# Side-chain replacements in a minibinder against a predicted nuclease domain

The target was a protein annotated as containing a Phage-Barnase-EndoU-ColicinE5/D-RelE like nuclease 3 domain, and the sequence used may represent only one domain of it.

Target sequence: MNKITAAGYDPLIKRDGNVFNKYGEPLADSREVAELLSVDHSRLVEDIYDLEVPDDIYFANFTPDFVREGRKFIWVFYMTHIGYDLLVRKYRKKPVRCREGVAKRDTVEGGVP

Starting minibinder, 63 residues: DEKDLRRSWKRVKKFVEDYRASGKRSEAIDEAIERYRALFERYLEVQGPDNPMVNEAVRFLRQ

Co-folded model of the target and the binder:
């Protein structure tokens, strides 16, 4: 039924534990992003709160949610690919390797040295 | 937890203050404000009605 308003203002679509924008694009969960970047989720969330980007860009690309995890609720963020890029760039981390660990590890003989 | 609430509120408050002072109208920004208000209201429903900071945030965002 109606969950946030009677008018059906629903910028996020939640299906099977995934979150999508109203255009059907998947959004990255901050918990999954923290795992991808190998950082503590609570710390990642703090870095999002403190991200130095224009506020209109911030609010368009990062959507907070208050979700149940076990017996408690925690704050998470859902982010667009633009939001992710802004976070990684401002986060100043080097690109992480693929979690599979072997996707493209030995392409040194490509022409660099 | 309360640290996450304080940081979320701080950034939202500054944004809304600047927006309201600008005199500009944006449907996208108005929708974002409504989403934050609804999120803070849900917090009060789940965690209990007695958080002064969250109650202030809801009232501010209702303006």
């Amino acid at each position: 039924m109606n969950k946030i308003t009677a008018a059906g203002y629903d910028p996020l679509i939640k299906r099977d534990g995934n979150v999508f924008n109203k255009y059907g694009e998947p959004l990255a969960d901050s918990r999954e992003v923290a795992e991808l970047l190998s950082v503590d989720h609570s710390r990642l969330v703090e870095d999002i709160y403190d991200l130095e980007v224009p506020d209109d860009i911030y609010f368009a690309n990062f959507t907070p949610d208050f979700v149940r995890e076990g017996r408690k609720f925690i704050w998470v963020f859902y982010m667009t690919h633009i939001g992710y890029d802004l976070l990684v760039r401002k986060y100043r981390k080097k690109p992480v390797r693929c979690r599979e660990g072997v996707a493209k590890r030995d392409t040194v003989e490509g022409g660099v040295p | 937890d309360e640290k996450d609430l304080r940081r979320s509120w701080k950034r939202v408050k500054k944004f809304v203050e600047d927006y309201r002072a600008s005199g500009k109208r944006s449907e996208a920004i108005d929708e974002a404000i409504e989403r934050y208000r609804a999120l803070f209201e849900r917090y009060l429903e789940v965690q209990g009605p007695d958080n002064p900071m969250v109650n202030e945030a809801v009232r501010f965002l209702r303006q």

The site on the target combined a helical region, bearing Tyr49, Phe59 and the acidic Asp50 and Asp55, with strands bearing Pro64, Asp65, Phe66, Phe73 and Trp75. Helices 1 and 2 of the binder lay against this aromatic and acidic surface.

All structures and binding effects described here were computed, and none was measured. Each candidate was made from the running best, initially the starting design, and compared with it.

## 1. Proline in place of Tyr36

Proline in place of the binder's Tyr36 left the predicted hold on the target looser. The tyrosine, in helix 2, had rested against target Phe59 and Pro64, whereas the candidate could not be placed reliably. Proline removed the aromatic ring and probably disturbed the helix too, since it lacks a backbone amide hydrogen. It was not kept.

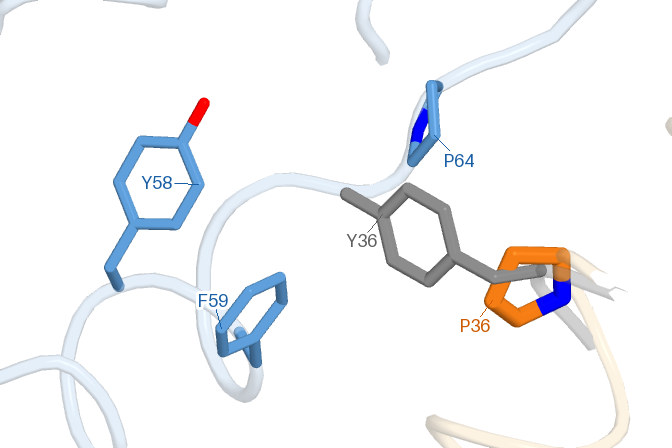
Proline (orange) in place of binder Tyr36 (gray), overlaid on the earlier pose, with target Tyr58, Phe59 and Pro64 (blue). Only one of the repeated predictions is pictured each time, with dashes for its possible hydrogen bonds; the text counts only contacts that most of the models share.

## 2. Phenylalanine in place of Arg7

Consider phenylalanine in place of Arg7, in binder helix 1: it made no real difference to predicted binding. Arginine had lain against target Tyr49 and formed a salt bridge with Asp50. Phenylalanine gave up the bridge and touched target Glu46 and Tyr49, while binder Asp4 and Val12 lost some packing. The new contact may have offset these losses. Arg7 stayed.

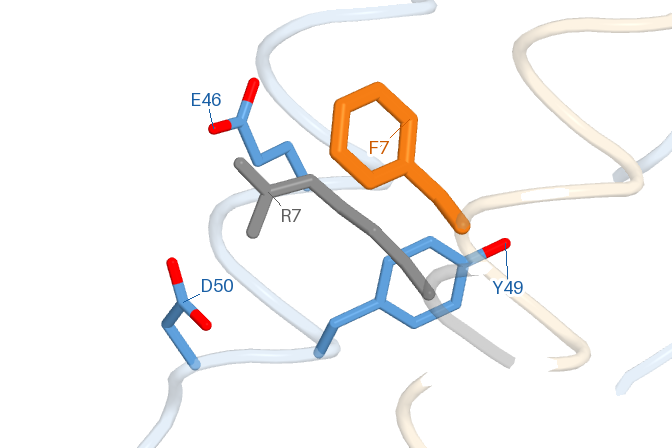
Phenylalanine in place of binder Arg7, with target Glu46, Tyr49 and Asp50.

## 3. Tryptophan in place of Arg11

The binder bearing tryptophan in place of Arg11 underperformed the running best in the predictions. From helix 1, arginine had hydrogen-bonded to the target backbone at Tyr49, Leu51 and Val53, paired with Asp55 and leaned on Tyr58. No dependable binding arrangement emerged with tryptophan, whose rigid, neutral ring presumably could not reproduce that network. Arg11 remained.

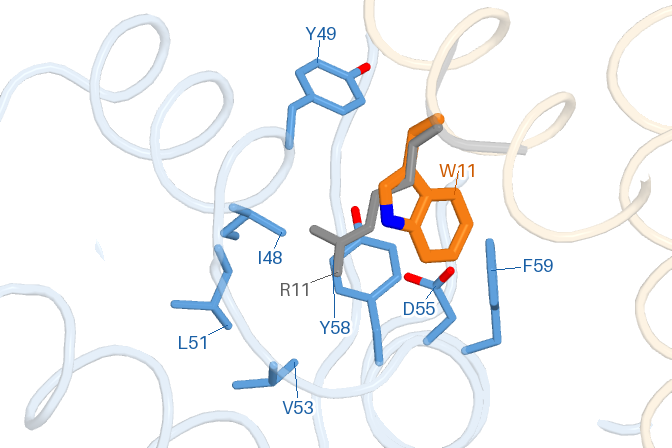
Tryptophan in place of binder Arg11, overlaid on the earlier pose, with target Tyr49, Leu51, Val53, Asp55 and Tyr58.

## 4. Lysine in place of Leu5

Lysine in place of the binder's Leu5 left the modelled hold much as it was. Leucine had reached from helix 1 to target Trp75, while lysine found no consistent partner. Binder Asp4 also lost touch with that tryptophan and sat near the like-charged target Glu46. The leucine contact appeared dispensable, but the replacement was not adopted.

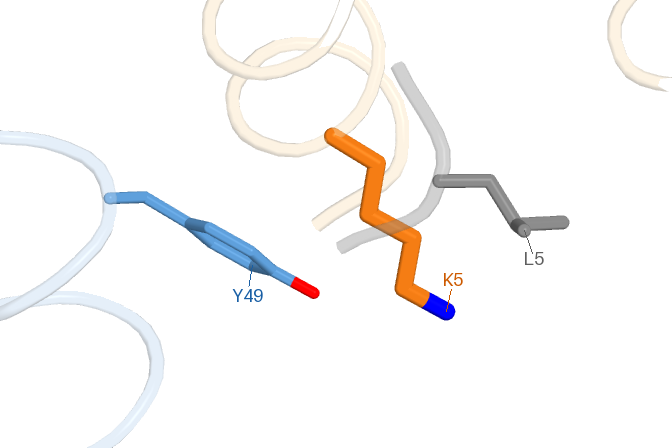
Lysine in place of binder Leu5, with the old binder overlaid on the new pose and target Tyr49 shown.

## 5. Isoleucine in place of Val12

Next came isoleucine in place of Val12, in binder helix 1, and it helped predicted binding. Both side chains met target Phe59, but the extra carbon may have filled the space beside the ring better. Elsewhere, binder Asp4 gained a hydrogen bond to target Tyr49, binder Ser8 lost contact with that tyrosine, and binder Ala38 reached target Pro11. Ile12 was carried forward.

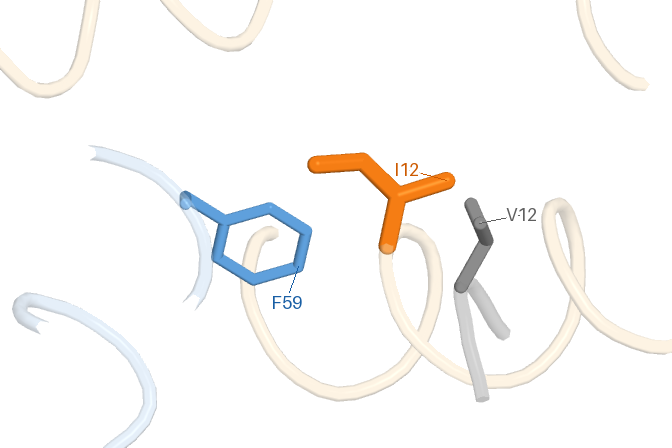
Isoleucine in place of binder Val12, with target Phe59.

## 6. Histidine in place of Asp4

The binder bearing histidine in place of Asp4 was predicted to outperform the running best. This helix 1 position kept its packing against target Tyr49 and Trp75 and its backbone hydrogen bond to Tyr49. Aspartate's additional bond to that tyrosine disappeared, as did those from binder Arg11 to target Leu51 and Val53, so the contacts alone did not explain the gain. Removing a negative charge near target Glu46 may have helped. His4 was kept.

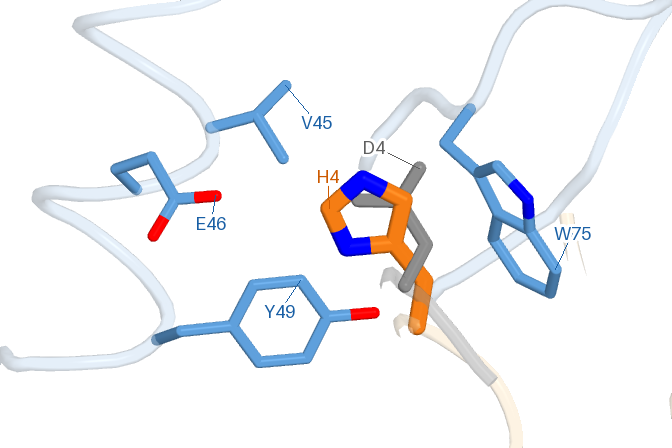
Histidine in place of binder Asp4, with target Val45, Glu46, Tyr49 and Trp75.

## 7. Tryptophan in place of His4, methionine in place of Phe15

Tryptophan in place of His4 and methionine in place of Phe15, both in binder helix 1, left the computed hold about the same. Tryptophan retained histidine's contacts and added target Val45 and Glu46. Methionine still met target Asp55 and Phe59 but no longer Asp56. Either both replacements mattered little or their effects cancelled, and neither was retained.

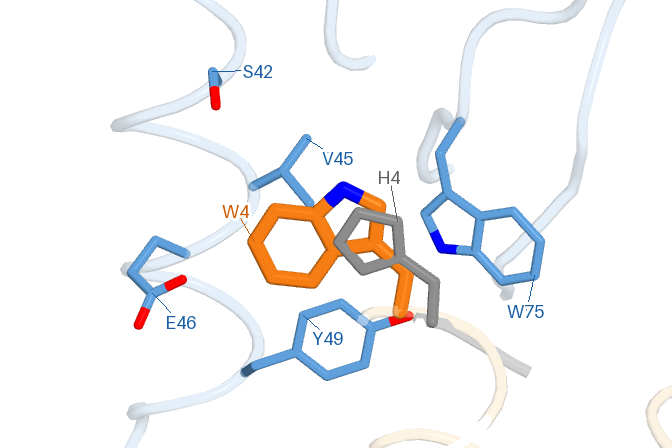
Tryptophan in place of binder His4, with target Val45, Glu46, Tyr49 and Trp75.

## 8. Methionine in place of both Glu41 and Tyr43

Take methionine in place of both Glu41 and Tyr43, in binder helix 2: predicted binding was essentially unchanged. Glu41 had only grazed target Ala7, and its replacement had no lasting contact. Met43 preserved the tyrosine's contact with target Phe66 and added Trp75, suggesting that a flexible nonpolar chain could stand in for the ring. The running best stood.

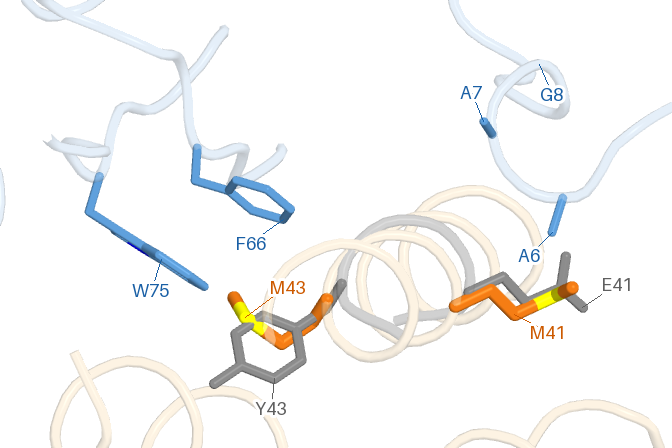
Methionine in place of binder Glu41 and Tyr43, with target Ala7, Phe66 and Trp75.

## 9. Alanine in place of Arg37

The binder bearing alanine in place of Arg37 performed like the running best in the predictions. This helix 2 arginine had merely brushed target Tyr9, and alanine made no persistent contact. The long side chain apparently contributed little to the interface. The replacement was set aside.

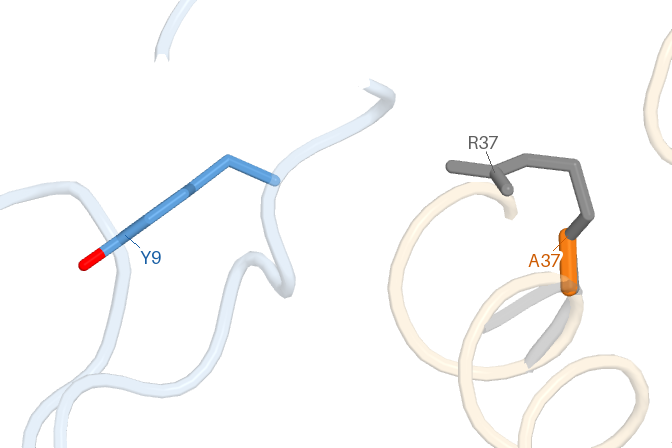
Alanine in place of binder Arg37, with target Tyr9.

## 10. Alanine in place of Phe15

Alanine in place of the binder's Phe15 left the predicted hold far tighter. The helix 1 phenylalanine had pressed against target Asp55, Asp56 and Phe59, while alanine touched only Asp55 and Phe59. A bulky nonpolar group may have crowded the aspartates or screened them from water, which the sizeable methionine of candidate 7 could also have done.

Changes elsewhere were mixed. Among them, binder Arg11 regained its bond to the backbone of target Leu51 but lost its salt bridge with target Asp55, and binder Glu27 paired with target Lys22. Ala15 was carried forward.

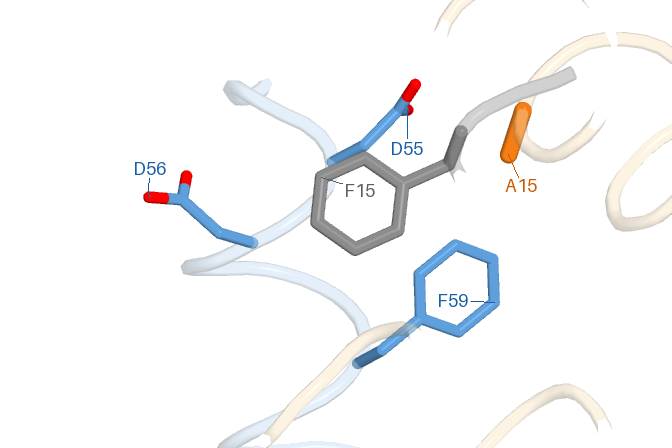
Alanine in place of binder Phe15, with target Asp55, Asp56 and Phe59.

## 11. Lysine in place of Arg7, glutamine in place of Ser8

Now consider lysine in place of Arg7 with glutamine in place of Ser8, in binder helix 1. Together they scarcely altered modelled binding. Lysine, also long and positive, preserved the packing on target Tyr49 and the salt bridge with Asp50. Glutamine kept serine's contact with target Tyr49 and extended to Trp75, without evident benefit to the pair. Neither was adopted.

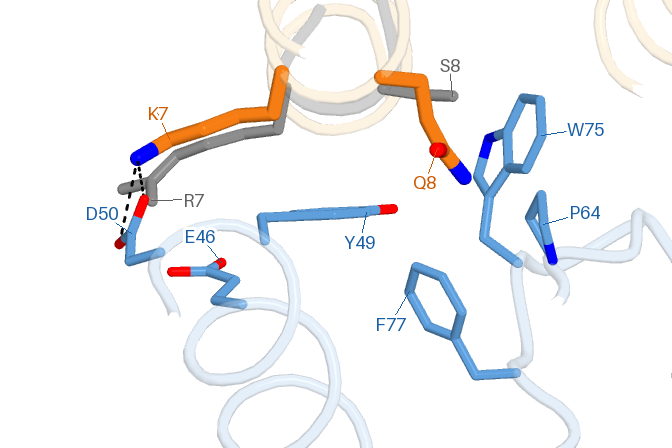
Lysine in place of binder Arg7 and glutamine in place of Ser8, with target Tyr49, Asp50 and Trp75.

## 12. Asparagine in place of Ser26

The binder bearing asparagine in place of Ser26 was predicted to perform about as well as the running best. In this loop position, either small polar side chain only skimmed target Asp56. New contacts from binder Asp1 to target Trp75 and from binder Ile29 to target Phe59 brought no apparent advantage. Ser26 stayed.

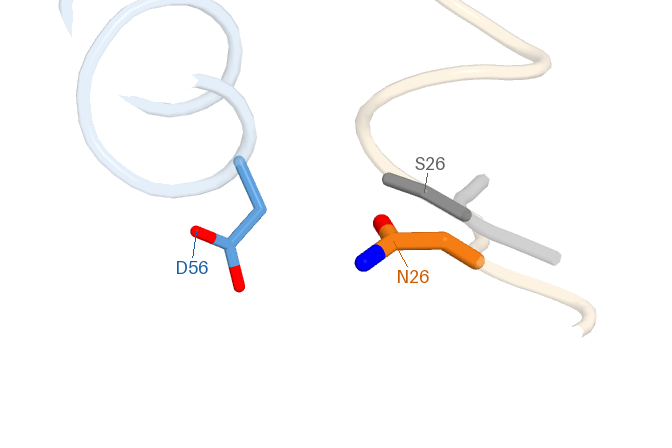
Asparagine in place of binder Ser26, with target Asp56.

## 13. Tyrosine in place of Ala28, leucine in place of Val46

Tyrosine in place of Ala28 and leucine in place of Val46, both in binder helix 2, loosened the computed hold. Alanine had sat against target Asp56 and Ala60, but tyrosine met only Ala60. Leucine, like valine, touched target Phe66 and Phe73. Binder Glu27 and Ile29 lost their respective contacts with target Lys22 and Asp56, which hinted at crowding by the nearby tyrosine, although neither replacement was tested alone. Both were dropped.

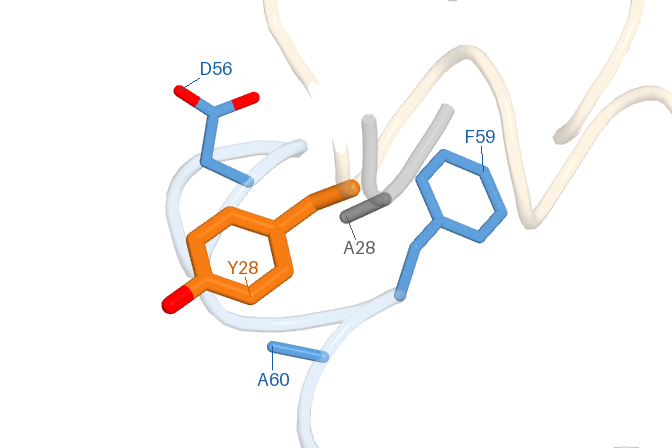
Tyrosine in place of binder Ala28, with target Asp56, Phe59 and Ala60.

## 14. Aspartate in place of Glu31, phenylalanine in place of Gln47

Then came aspartate in place of Glu31 with phenylalanine in place of Gln47, in binder helix 2. The pair improved predicted binding. Aspartate kept the salt bridge with target Lys22 and also packed against it. Phenylalanine settled onto target Phe66 and Phe73, which glutamine had hardly reached, and binder Glu27 gained a hydrogen bond to target Tyr23. Aromatic packing, a snugger charge pair or both could have been responsible. Both replacements were carried forward.

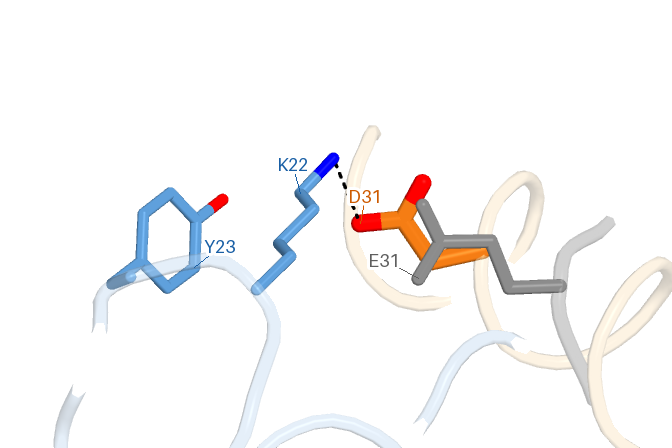
Aspartate in place of binder Glu31, with target Lys22 and Tyr23.

## 15. Leucine in place of Arg35, arginine in place of Glu41

The binder bearing leucine in place of Arg35 and arginine in place of Glu41, both in helix 2, roughly matched the running best in predicted binding. Arg35 had touched target Pro11 and Thr63 and hydrogen-bonded to Thr63 and the Phe59 backbone. Leucine lost those bonds but kept the packing and added target Leu12, perhaps an even exchange. Binder position 41 had no stable partner before or after. Neither replacement was kept.

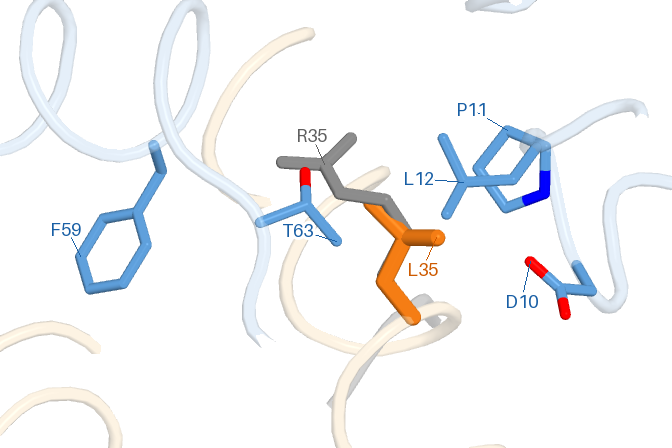
Leucine in place of binder Arg35, with target Pro11, Leu12, Phe59 and Thr63.

## 16. Aspartate in place of Arg11, methionine in place of Ala32

Aspartate in place of Arg11 in binder helix 1, with methionine in place of Ala32 in helix 2, left the predicted hold far looser. Arginine had bonded to the target backbone at Tyr49 and Leu51 and lain against Tyr58 and Phe59, and alanine had also met target Phe59. The candidate could not be positioned with confidence. Aspartate probably suited neither backbone oxygens nor an acidic neighbourhood, and methionine may have been too large, but their effects could not be separated. Both were discarded.

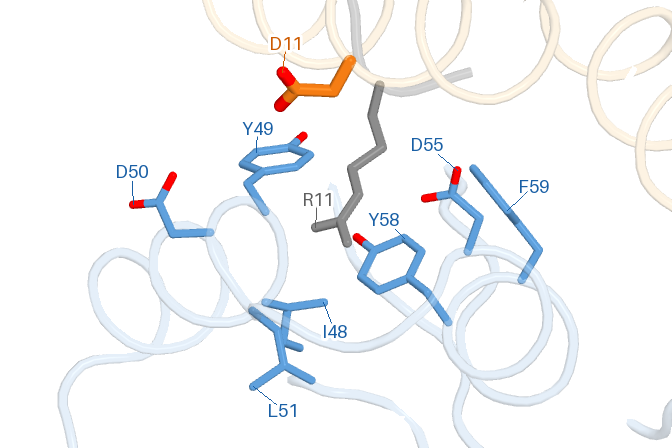
Aspartate in place of binder Arg11, overlaid on the earlier pose, with target Tyr49, Leu51, Asp55, Tyr58 and Phe59.

## 17. Leucine in place of Tyr36

Take leucine in place of Tyr36, in binder helix 2: it hurt predicted binding severely. Tyrosine had spanned target Phe59 and Pro64, whereas leucine reached only Pro64. Contact with target Trp75 also shifted from binder Tyr43 to Leu39. Since leucine, unlike proline, sits comfortably in helices, this suggested a need for the tyrosine side chain itself. Tyr36 remained.

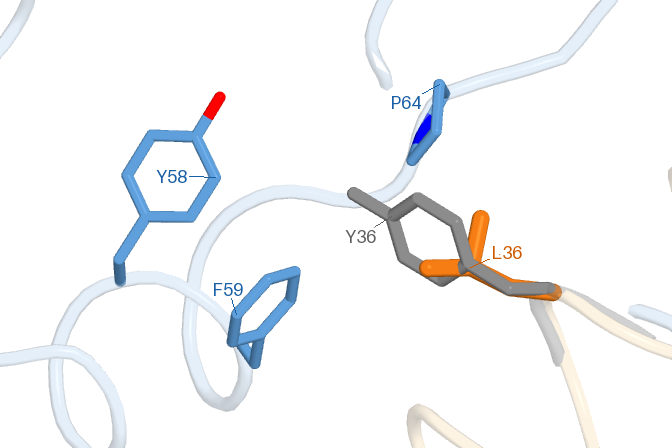
Leucine in place of binder Tyr36, with target Tyr58, Phe59 and Pro64.

## The overall best design

Candidate 14 was the overall best, with predicted binding far better than that of the start. It carried the replacements His4, Ile12, Ala15, Asp31 and Phe47.

Final sequence: DEKHLRRSWKRIKKAVEDYRASGKRSEAIDDAIERYRALFERYLEVFGPDNPMVNEAVRFLRQ

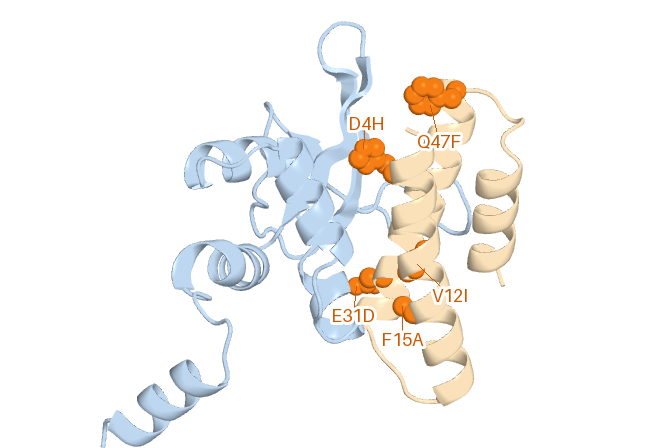
The whole final complex, with the target pale blue, the binder pale orange and side chains differing from the start as orange spheres.

## What the target wanted from a binder

The predictions favored arginine at binder position 11, donating hydrogen bonds to the target backbone, and tyrosine at 36, spanning target Phe59 and Pro64. Around that phenylalanine, fit seemed to matter more than bulk: isoleucine was preferred to valine at binder position 12, but alanine was strongly preferred to phenylalanine at 15. At position 4, beside target Tyr49 and Trp75, histidine was favored over aspartate.

Along helix 2, the favored design covered target Phe66 with binder Leu39, Tyr43, Val46 and Phe47, and paired binder Asp31 and Arg42 with target Lys22 and Asp65, respectively. Asp31 and Phe47 were supported only as a pair, and Leu39 and Arg42 were never varied. Binder positions 5, 7, 26 and 37 tolerated the replacements tried, as did 8, 35, 41 and 43 within pairs.

The predictions argued against proline or leucine at binder position 36, against giving up Arg11, and against bulk at 15. More tentatively, because the evidence came from paired replacements, they favored keeping positions 28 and 32 small.